Editing a minibinder against a MarR-type protein

The target is an HTH marR-type domain-containing protein from Bacillota.

Target sequence: MTLNDNIIADIRQFNRFYTNILGLLDKHVLNTGYSFTEARVILEIGFLEQCIANNLVEKLDIDRSYMSRIITKLSKDGLIIKENSASDSRTSLIRLTPKGIALFNQLNEKSDEHIVRLLKGLSQKEIKELHTSMLFIQKKLEMPEGI

Starting binder sequence: SEELRREMRRLIRKARRIIEEVEEGGDEEELERRIEEYLDELEEFVGSELFKKINEVDDEEWESYLLLSLQLYQFKEHLDLIEDELRERRRAAQ

Computed backbone of the complex, before any changes:
């Protein structure tokens, strides 16, 4: 199948459209008093069962010096704790405090509320069609590992 | 649009240079002043008519400008933290 310029243009237009409606940056930052990157770090720590500091740098593609400052601030604010691994003393484990878990939950609630608003006014049939279409896009566009 | 991209790249390079000097252990009072001036300059740029042209870029170039914008935003966040650190150290010194 030969790609034509209209298909490519439509996909680029969709990418721009969808990035705008996600609205992730301003809403989450404005409601918490933390930067977007600080919020990303809290979310990653909360999703991981065992968070290792080096993994955060690699996963989020954040400058090491900047990550170090974020970790220091979050620890100073009482949101995280750094601990040495019992099985490997060279490994620094990071976990959320109860205050950090509260922020993690707040960030996730705001994200869920945004999704609910996007779906407001759609029928159950339309929601099912949207969900199926998104899974199809993910399935077809996911990259094989190692490329 | 070439003017917009050039200005965004200039501001990225300036932020990177300031951060490098902080990591090398430069004069903290001078660096604090330079960071404050940079953040003011960045705020003026984001509010400028030149920056508003980002809403008019073609979809073909959109991703490029998005990347530059994210880099600027991350550098701003980083410099905000450095400024706070330098202020705290200055206040704690006396």
């Amino acid at each position: 199948m030969t790609l034509n310029d209209n298909i490519i243009a439509d996909i680029r237009q969709f990418n721009r459209f969808y990035t705008n409606i996600l609205g992730l940056l301003d809403k989450h930052v404005l409601n918490t008093g933390y930067s977007f990157t600080e919020a990303r770090v809290i979310l990653e720590i909360g999703f991981l069962e065992q968070c290792i500091a080096n993994n955060l740098v690699e996963k989020l593609d954040i400058d090491r010096s900047y990550m170090s400052r974020i970790i220091t601030k979050l620890s100073k604010d009482g949101l995280i704790i750094k601990e040495n691994s019992a099985s490997d003393s060279r490994t620094s484990l990071i976990r959320l405090t109860p205050k950090g878990i509260a922020l993690f939950n707040q960030l996730n609630e705001k994200s869920d509320e945004h999704i609910v608003r996007l779906l407001k006014g759609l029928s159950q049939k339309e929601i099912k069609e949207l969900h199926t279409s998104m899974l199809f896009i993910q399935k077809k566009l996911e990259m094989p590992e190692g490329i | 649009s070439e003017e917009l991209r050039r200005e965004m790249r200039r501001l990225i390079r300036k932020a990177r240079r300031i951060i490098e000097e902080v990591e090398e252990g430069g004069d903290e009072e001078e660096l604090e002043r330079r960071i404050e001036e940079y953040l003011d300059e960045l705020e003026e740029f984001v509010g400028s008519e030149l920056f508003k042209k980002i809403n008019e870029v073609d979809d073909e170039e959109w991703e490029s400008y998005l990347l530059l914008s994210l880099q600027l935003y991350q550098f701003k966040e980083h410099l905000d933290l450095i400024e706070d650190e330098l202020r705290e150290r200055r206040r704690a010194a006396q």

Nothing here was measured; all structures and outcomes are computed predictions.

With V57K+L66F+E85A in place, the binder was predicted to underperform the starting design, which remained the reference. Lys57 kept valine's backbone hydrogen bond to target Arg16, and Phe66 packed against target Thr19 and Leu24. Alanine, however, gave up Glu85's packing and salt bridge with target Arg69, and the binder's Glu23 and His78 also lost their bonds to it. Neglecting that arginine may have outweighed the added packing.

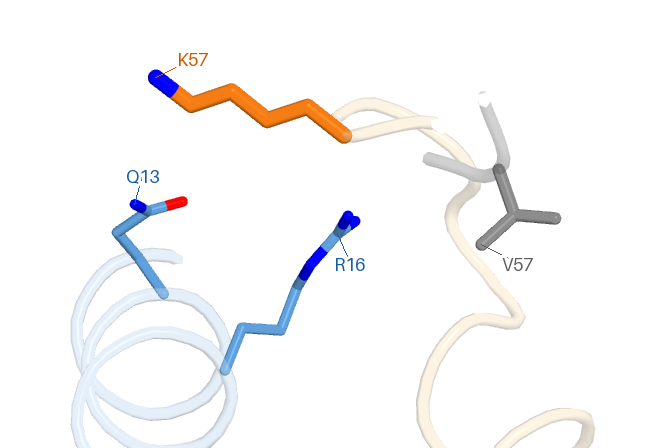
V57K near target Gln13 and Arg16, with the old binder laid onto the new pose, the old side chain gray, the new one orange and target residues blue. The close-ups each come from a single predicted structure, whose polar contacts are dashed; a bond that most other predictions lack is treated as absent in the text.

The Q74L+H78R+I82E mutant lost much of its predicted affinity and had no reliable bound structure. All three positions lie on binder helix 4. In the reference, Gln74 had only grazed the target, His78 had rested on target Ser65 and Tyr66 and hydrogen-bonded to Arg69, and Ile82 had lain against that arginine. Losing isoleucine's nonpolar surface could have hurt, but no edit could be singled out.

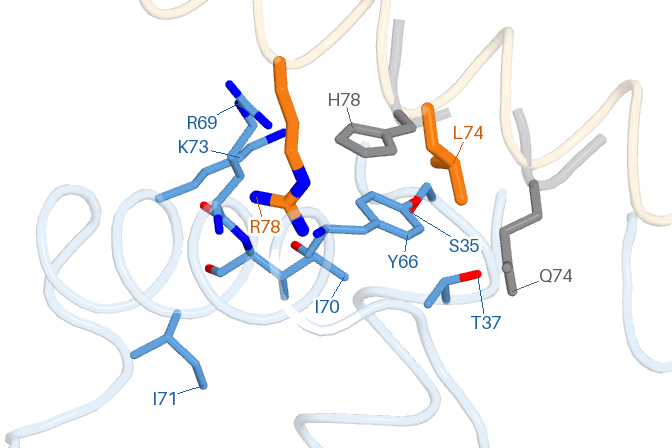
H78R and Q74L laid onto the reference pose, near target Thr37, Tyr66 and Arg69.

It seemed that W62Y+Q74I+L81E left predicted affinity far lower, with no trustworthy pose. Binder Trp62 had packed against target Arg16, and Leu81 against target Tyr66, Arg69 and Ile70, while Gln74 was peripheral. Tyrosine offers a smaller ring than tryptophan, and a carboxylate is costly to bury where leucine fitted, so either change was a plausible cause.

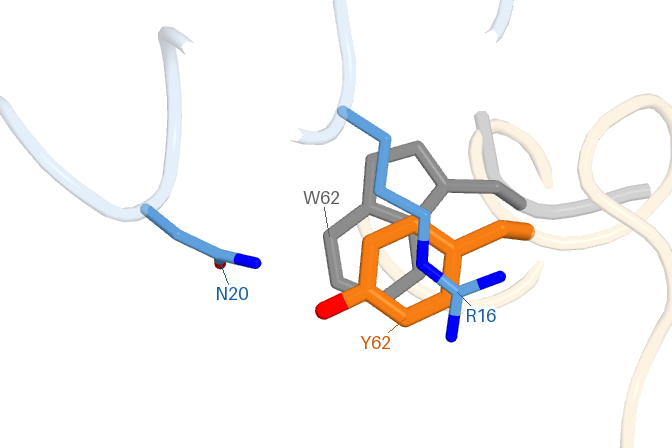
W62Y laid onto the reference pose, near target Arg16 and Asn20.

The E23Y+D59W+W62Q mutant was predicted to associate much less readily than the reference, and could not be placed with confidence. Glu23, on binder helix 1, had bonded to target Ser65 and Arg69. Binder Asp59 and Trp62 had held target Arg16 through a salt bridge and packing. Removing two acids and a ring probably weakened both patches at once.

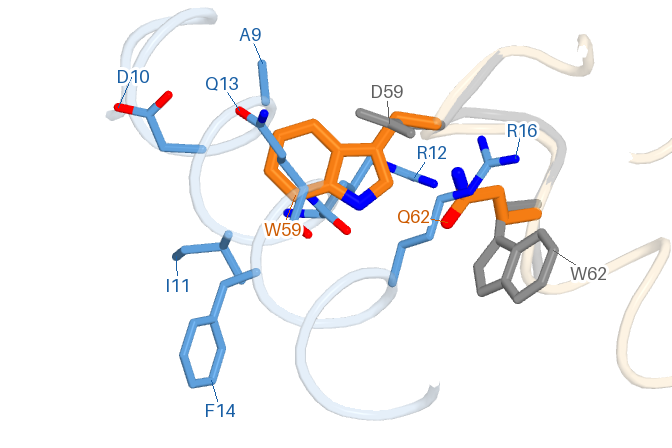
W62Q and D59W laid onto the reference pose, near target Arg12, Gln13 and Arg16.

With L66H+H78R in place, the binder outperformed the reference in the prediction, and both edits were carried forward. Binder His66 settled against target Thr19, which leucine had hardly reached. Arg78 dropped histidine's contacts with target Ser65 and Arg69, stayed on target Tyr66, and gained packing and a salt bridge with target Asp63. A long, positive side chain suits an acid beside an aromatic ring, although the two edits shared the credit. H78R had also appeared in the second mutant, whose loss therefore probably involved its companions.

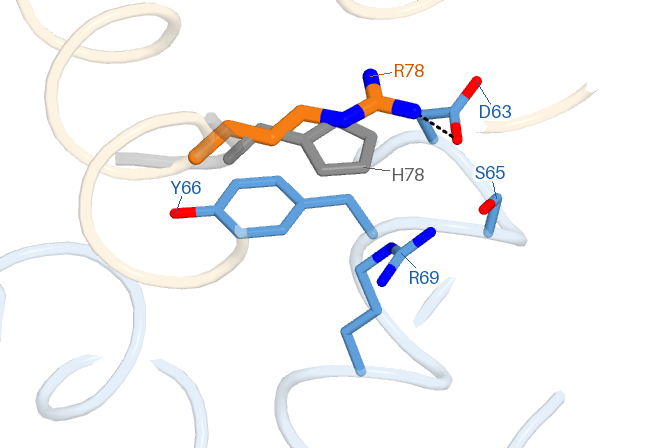
H78R with target Asp63, Ser65, Tyr66 and Arg69.

The Q74E+E85Q mutant gained predicted affinity and became the reference. Binder Glu74 made less contact with target Tyr66 than glutamine had. Gln85 kept the packing on target Arg69 and exchanged glutamate's salt bridge for hydrogen bonds to both its side chain and its backbone. An amide can donate as well as accept hydrogen bonds, which may have suited this spot better than a charge did.

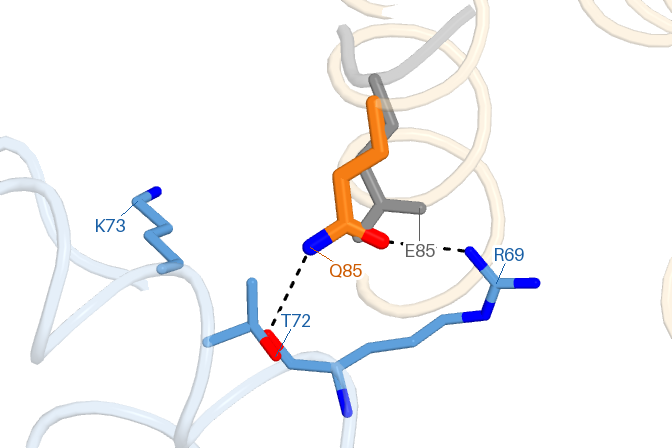
E85Q with target Arg69, Thr72 and Lys73.

It seemed that R9E+E20R left predicted affinity about where it was, and the edits were not kept. Neither helix 1 position touched the target steadily, before or after. Binder Glu23 lost its salt bridge with target Arg69 and came near the like-charged Asp63, apparently at little cost.

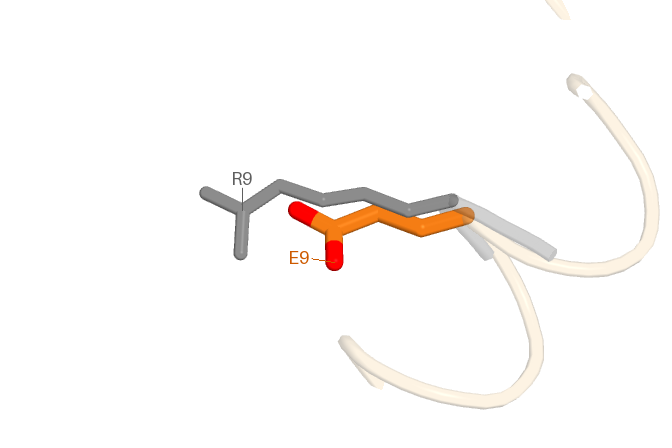
R9E, with no target residue close enough to be drawn.

The N55L+L81M mutant was expected to associate far less readily than the reference and yielded no dependable pose. Asn55, on binder helix 3, had only brushed target Arg16, whereas Leu81 had nestled among target Tyr66, Arg69, Ile70 and Lys73. Methionine is also nonpolar, but it is unbranched and more flexible. The site may have required leucine's shape, though N55L could also have been responsible.

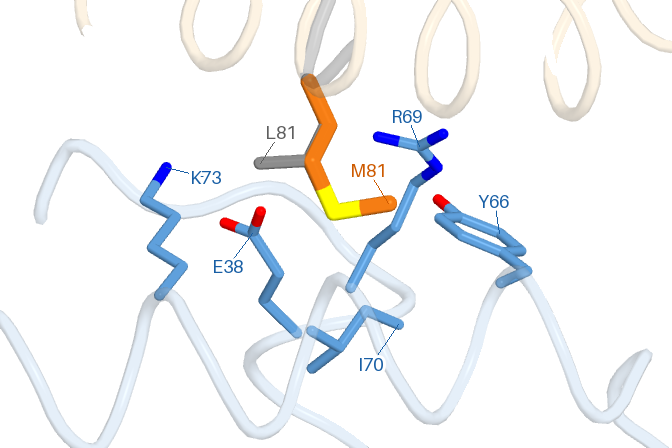
L81M laid onto the reference pose, near target Tyr66, Arg69, Ile70 and Lys73.

With V57I+E60D in place, the binder roughly matched the reference in predicted affinity and did not replace it. Ile57, in a binder loop, preserved the backbone hydrogen bond to target Arg16. Asp60 made one to target Arg12, which Glu60 had scarcely touched. Both swaps were conservative and the bonds used the main chain, which may explain the tolerance.

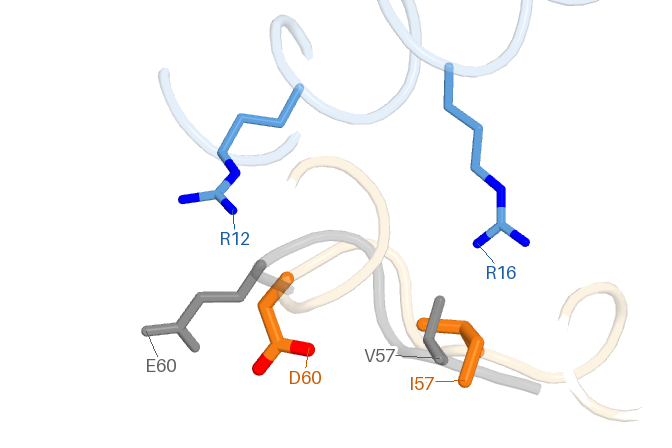
V57I and E60D with target Arg12 and Arg16.

The H66L+Q85W mutant suffered a large loss of predicted affinity, leaving its pose uncertain. Binder His66 had packed on target Thr19, and Gln85 had made paired hydrogen bonds to target Arg69. Since the starting design had docked with leucine at 66, suspicion fell more on the bulky tryptophan, which could not reproduce the amide's bonding.

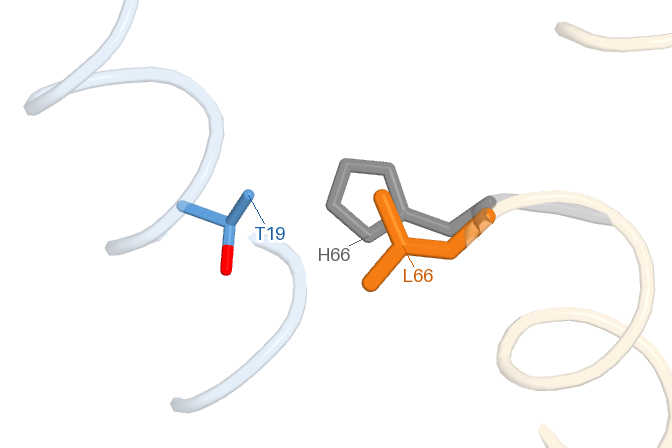
H66L laid onto the reference pose, near target Thr19.

It seemed that N55R+Y73D+E83R left predicted affinity higher, and this mutant became the reference. The edited residues' own contacts did not explain the gain. Arg55 skimmed target Arg16 as asparagine had, Asp73 lost tyrosine's faint contact with target Leu30 and Phe36, and position 83 stayed clear of the target. Elsewhere, binder Ile54 gained a backbone hydrogen bond to Arg16, Glu60 packed on target Arg12, and Glu77 bonded to the backbone of target Thr37, suggesting that the binder had seated itself more closely.

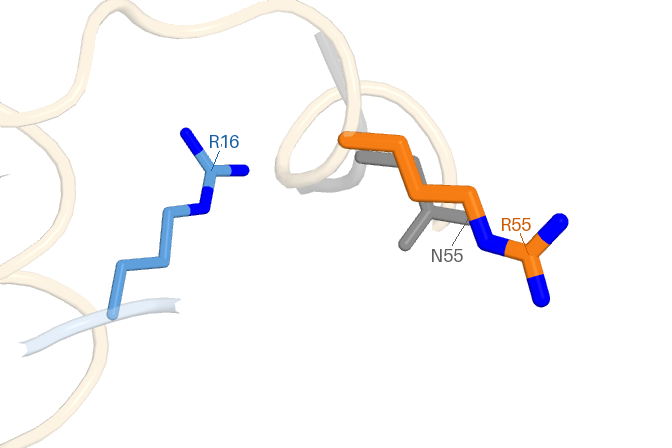
N55R with target Arg16.

The E23A+E77F mutant was predicted to associate much less readily than the reference, with no credible bound arrangement. Binder Glu23 had hydrogen-bonded to target Ser65. Glu77 had packed on target Ser35 and bonded to the backbone of Phe36 and Thr37, as well as the threonine's side chain. A carboxylate suits such a cluster of hydrogen-bond donors, and phenylalanine would probably leave them unsatisfied, although the alanine may have contributed too.

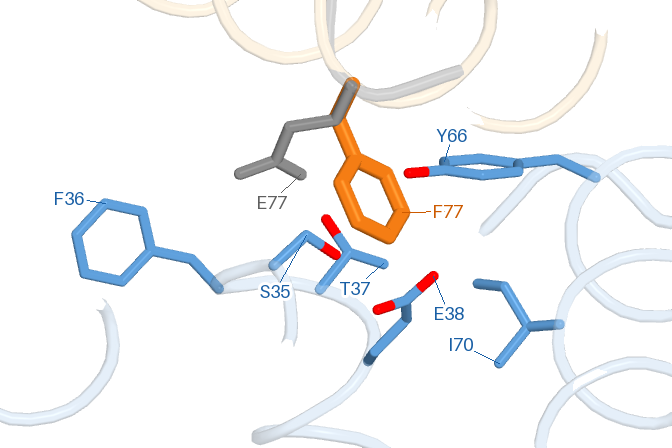
E77F laid onto the reference pose, near target Ser35, Phe36 and Thr37.

With R55M+E63R in place, the binder fell far short of the reference in the prediction. Met55 lost arginine's marginal contact with target Arg16. Binder Glu63 had formed a salt bridge with target Arg12, but Arg63 found no steady partner, plausibly because like charges repel. The backbone bonds from binder Ile54 to Arg16 and from Glu60 to Arg12 also disappeared.

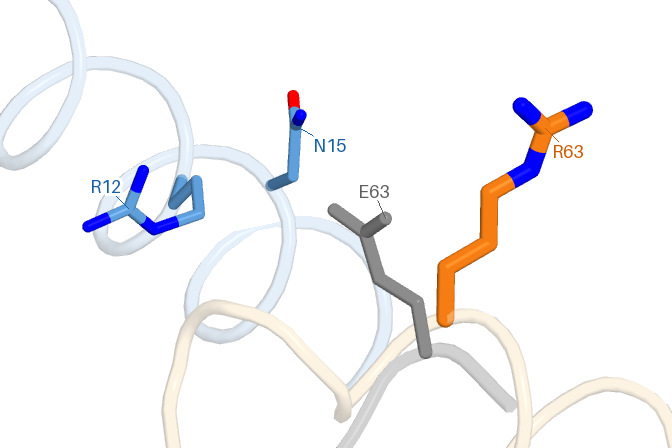
E63R with target Arg12 and Asn15.

The V57P+R78K mutant lost a great deal of predicted affinity. Lys78 retained the salt bridge with target Asp63 and the contact with target Tyr66, but no longer packed on the aspartate. Pro57 kept its backbone bond to target Arg16, yet binder Ile54 and Asp59 both lost hold of that arginine. Proline's rigidity may have distorted the loop, while binder Glu74 moved unfavorably close to target Asp63.

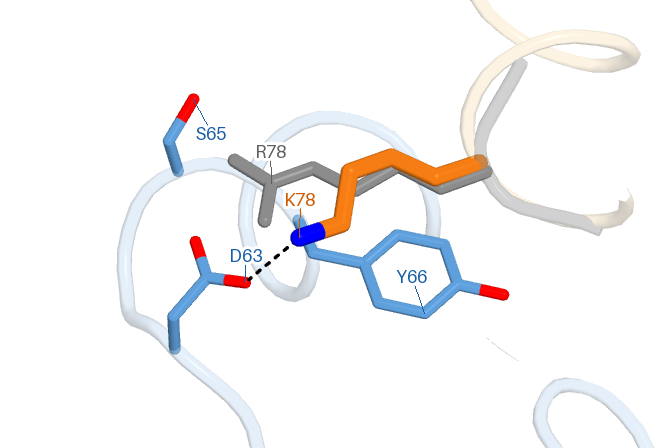
R78K with target Asp63, Ser65 and Tyr66.

It seemed that D58Q+E60Q+E74R left predicted affinity far lower, and the binder adopted a different pose. Its loop residue 58 shifted from grazing target Arg16 to grazing Lys27, and Gln60 lost glutamate's contacts with target Arg12. Arg74, replacing a glutamate that had rested on target Tyr66, ended up near target Arg40. Removing three acids and adding a base probably suited this arginine-rich surface poorly.

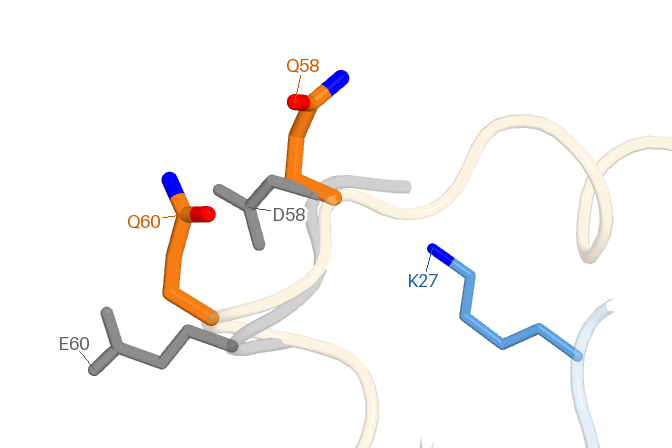
E60Q and D58Q near target Lys27, with the old binder laid onto the new pose.

The best design overall was the eleventh mutant, carrying N55R+L66H+Y73D+Q74E+H78R+E83R+E85Q. Its modelled interface was confident, and it was predicted to bind far better than the starting design.

Final binder sequence: SEELRREMRRLIRKARRIIEEVEEGGDEEELERRIEEYLDELEEFVGSELFKKIREVDDEEWESYHLLSLQLDEFKERLDLIRDQLRERRRAAQ

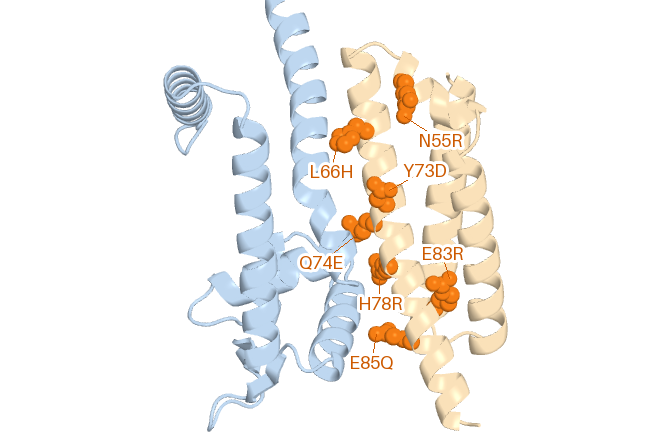
The whole final complex, with the target pale blue, the binder pale orange and side chains that differ from the start as orange spheres.

The predictions favored an interface carried mainly by binder helix 4, though edits were always tested in groups. Target Arg12 and Arg16 were best met by acids at binder positions 59, 60 and 63, a large ring at 62, and backbone bonds from 54 and 57, with histidine at 66 against target Thr19. Further along, the models favored glutamate at 77 for target Ser35 to Thr37, arginine at 78 for target Asp63 and Tyr66, and leucine at 81 between target Tyr66 and Ile70. Target Arg69 was served by isoleucine at 82 and an amide at 85, while binder Glu23 and Glu88 reached target Ser65 and Lys76.

The predictions argued against positive charge at binder positions 63 and 74, proline at 57, bulky rings at 77 and 85, and replacing Trp62 or Leu81, even with similar residues.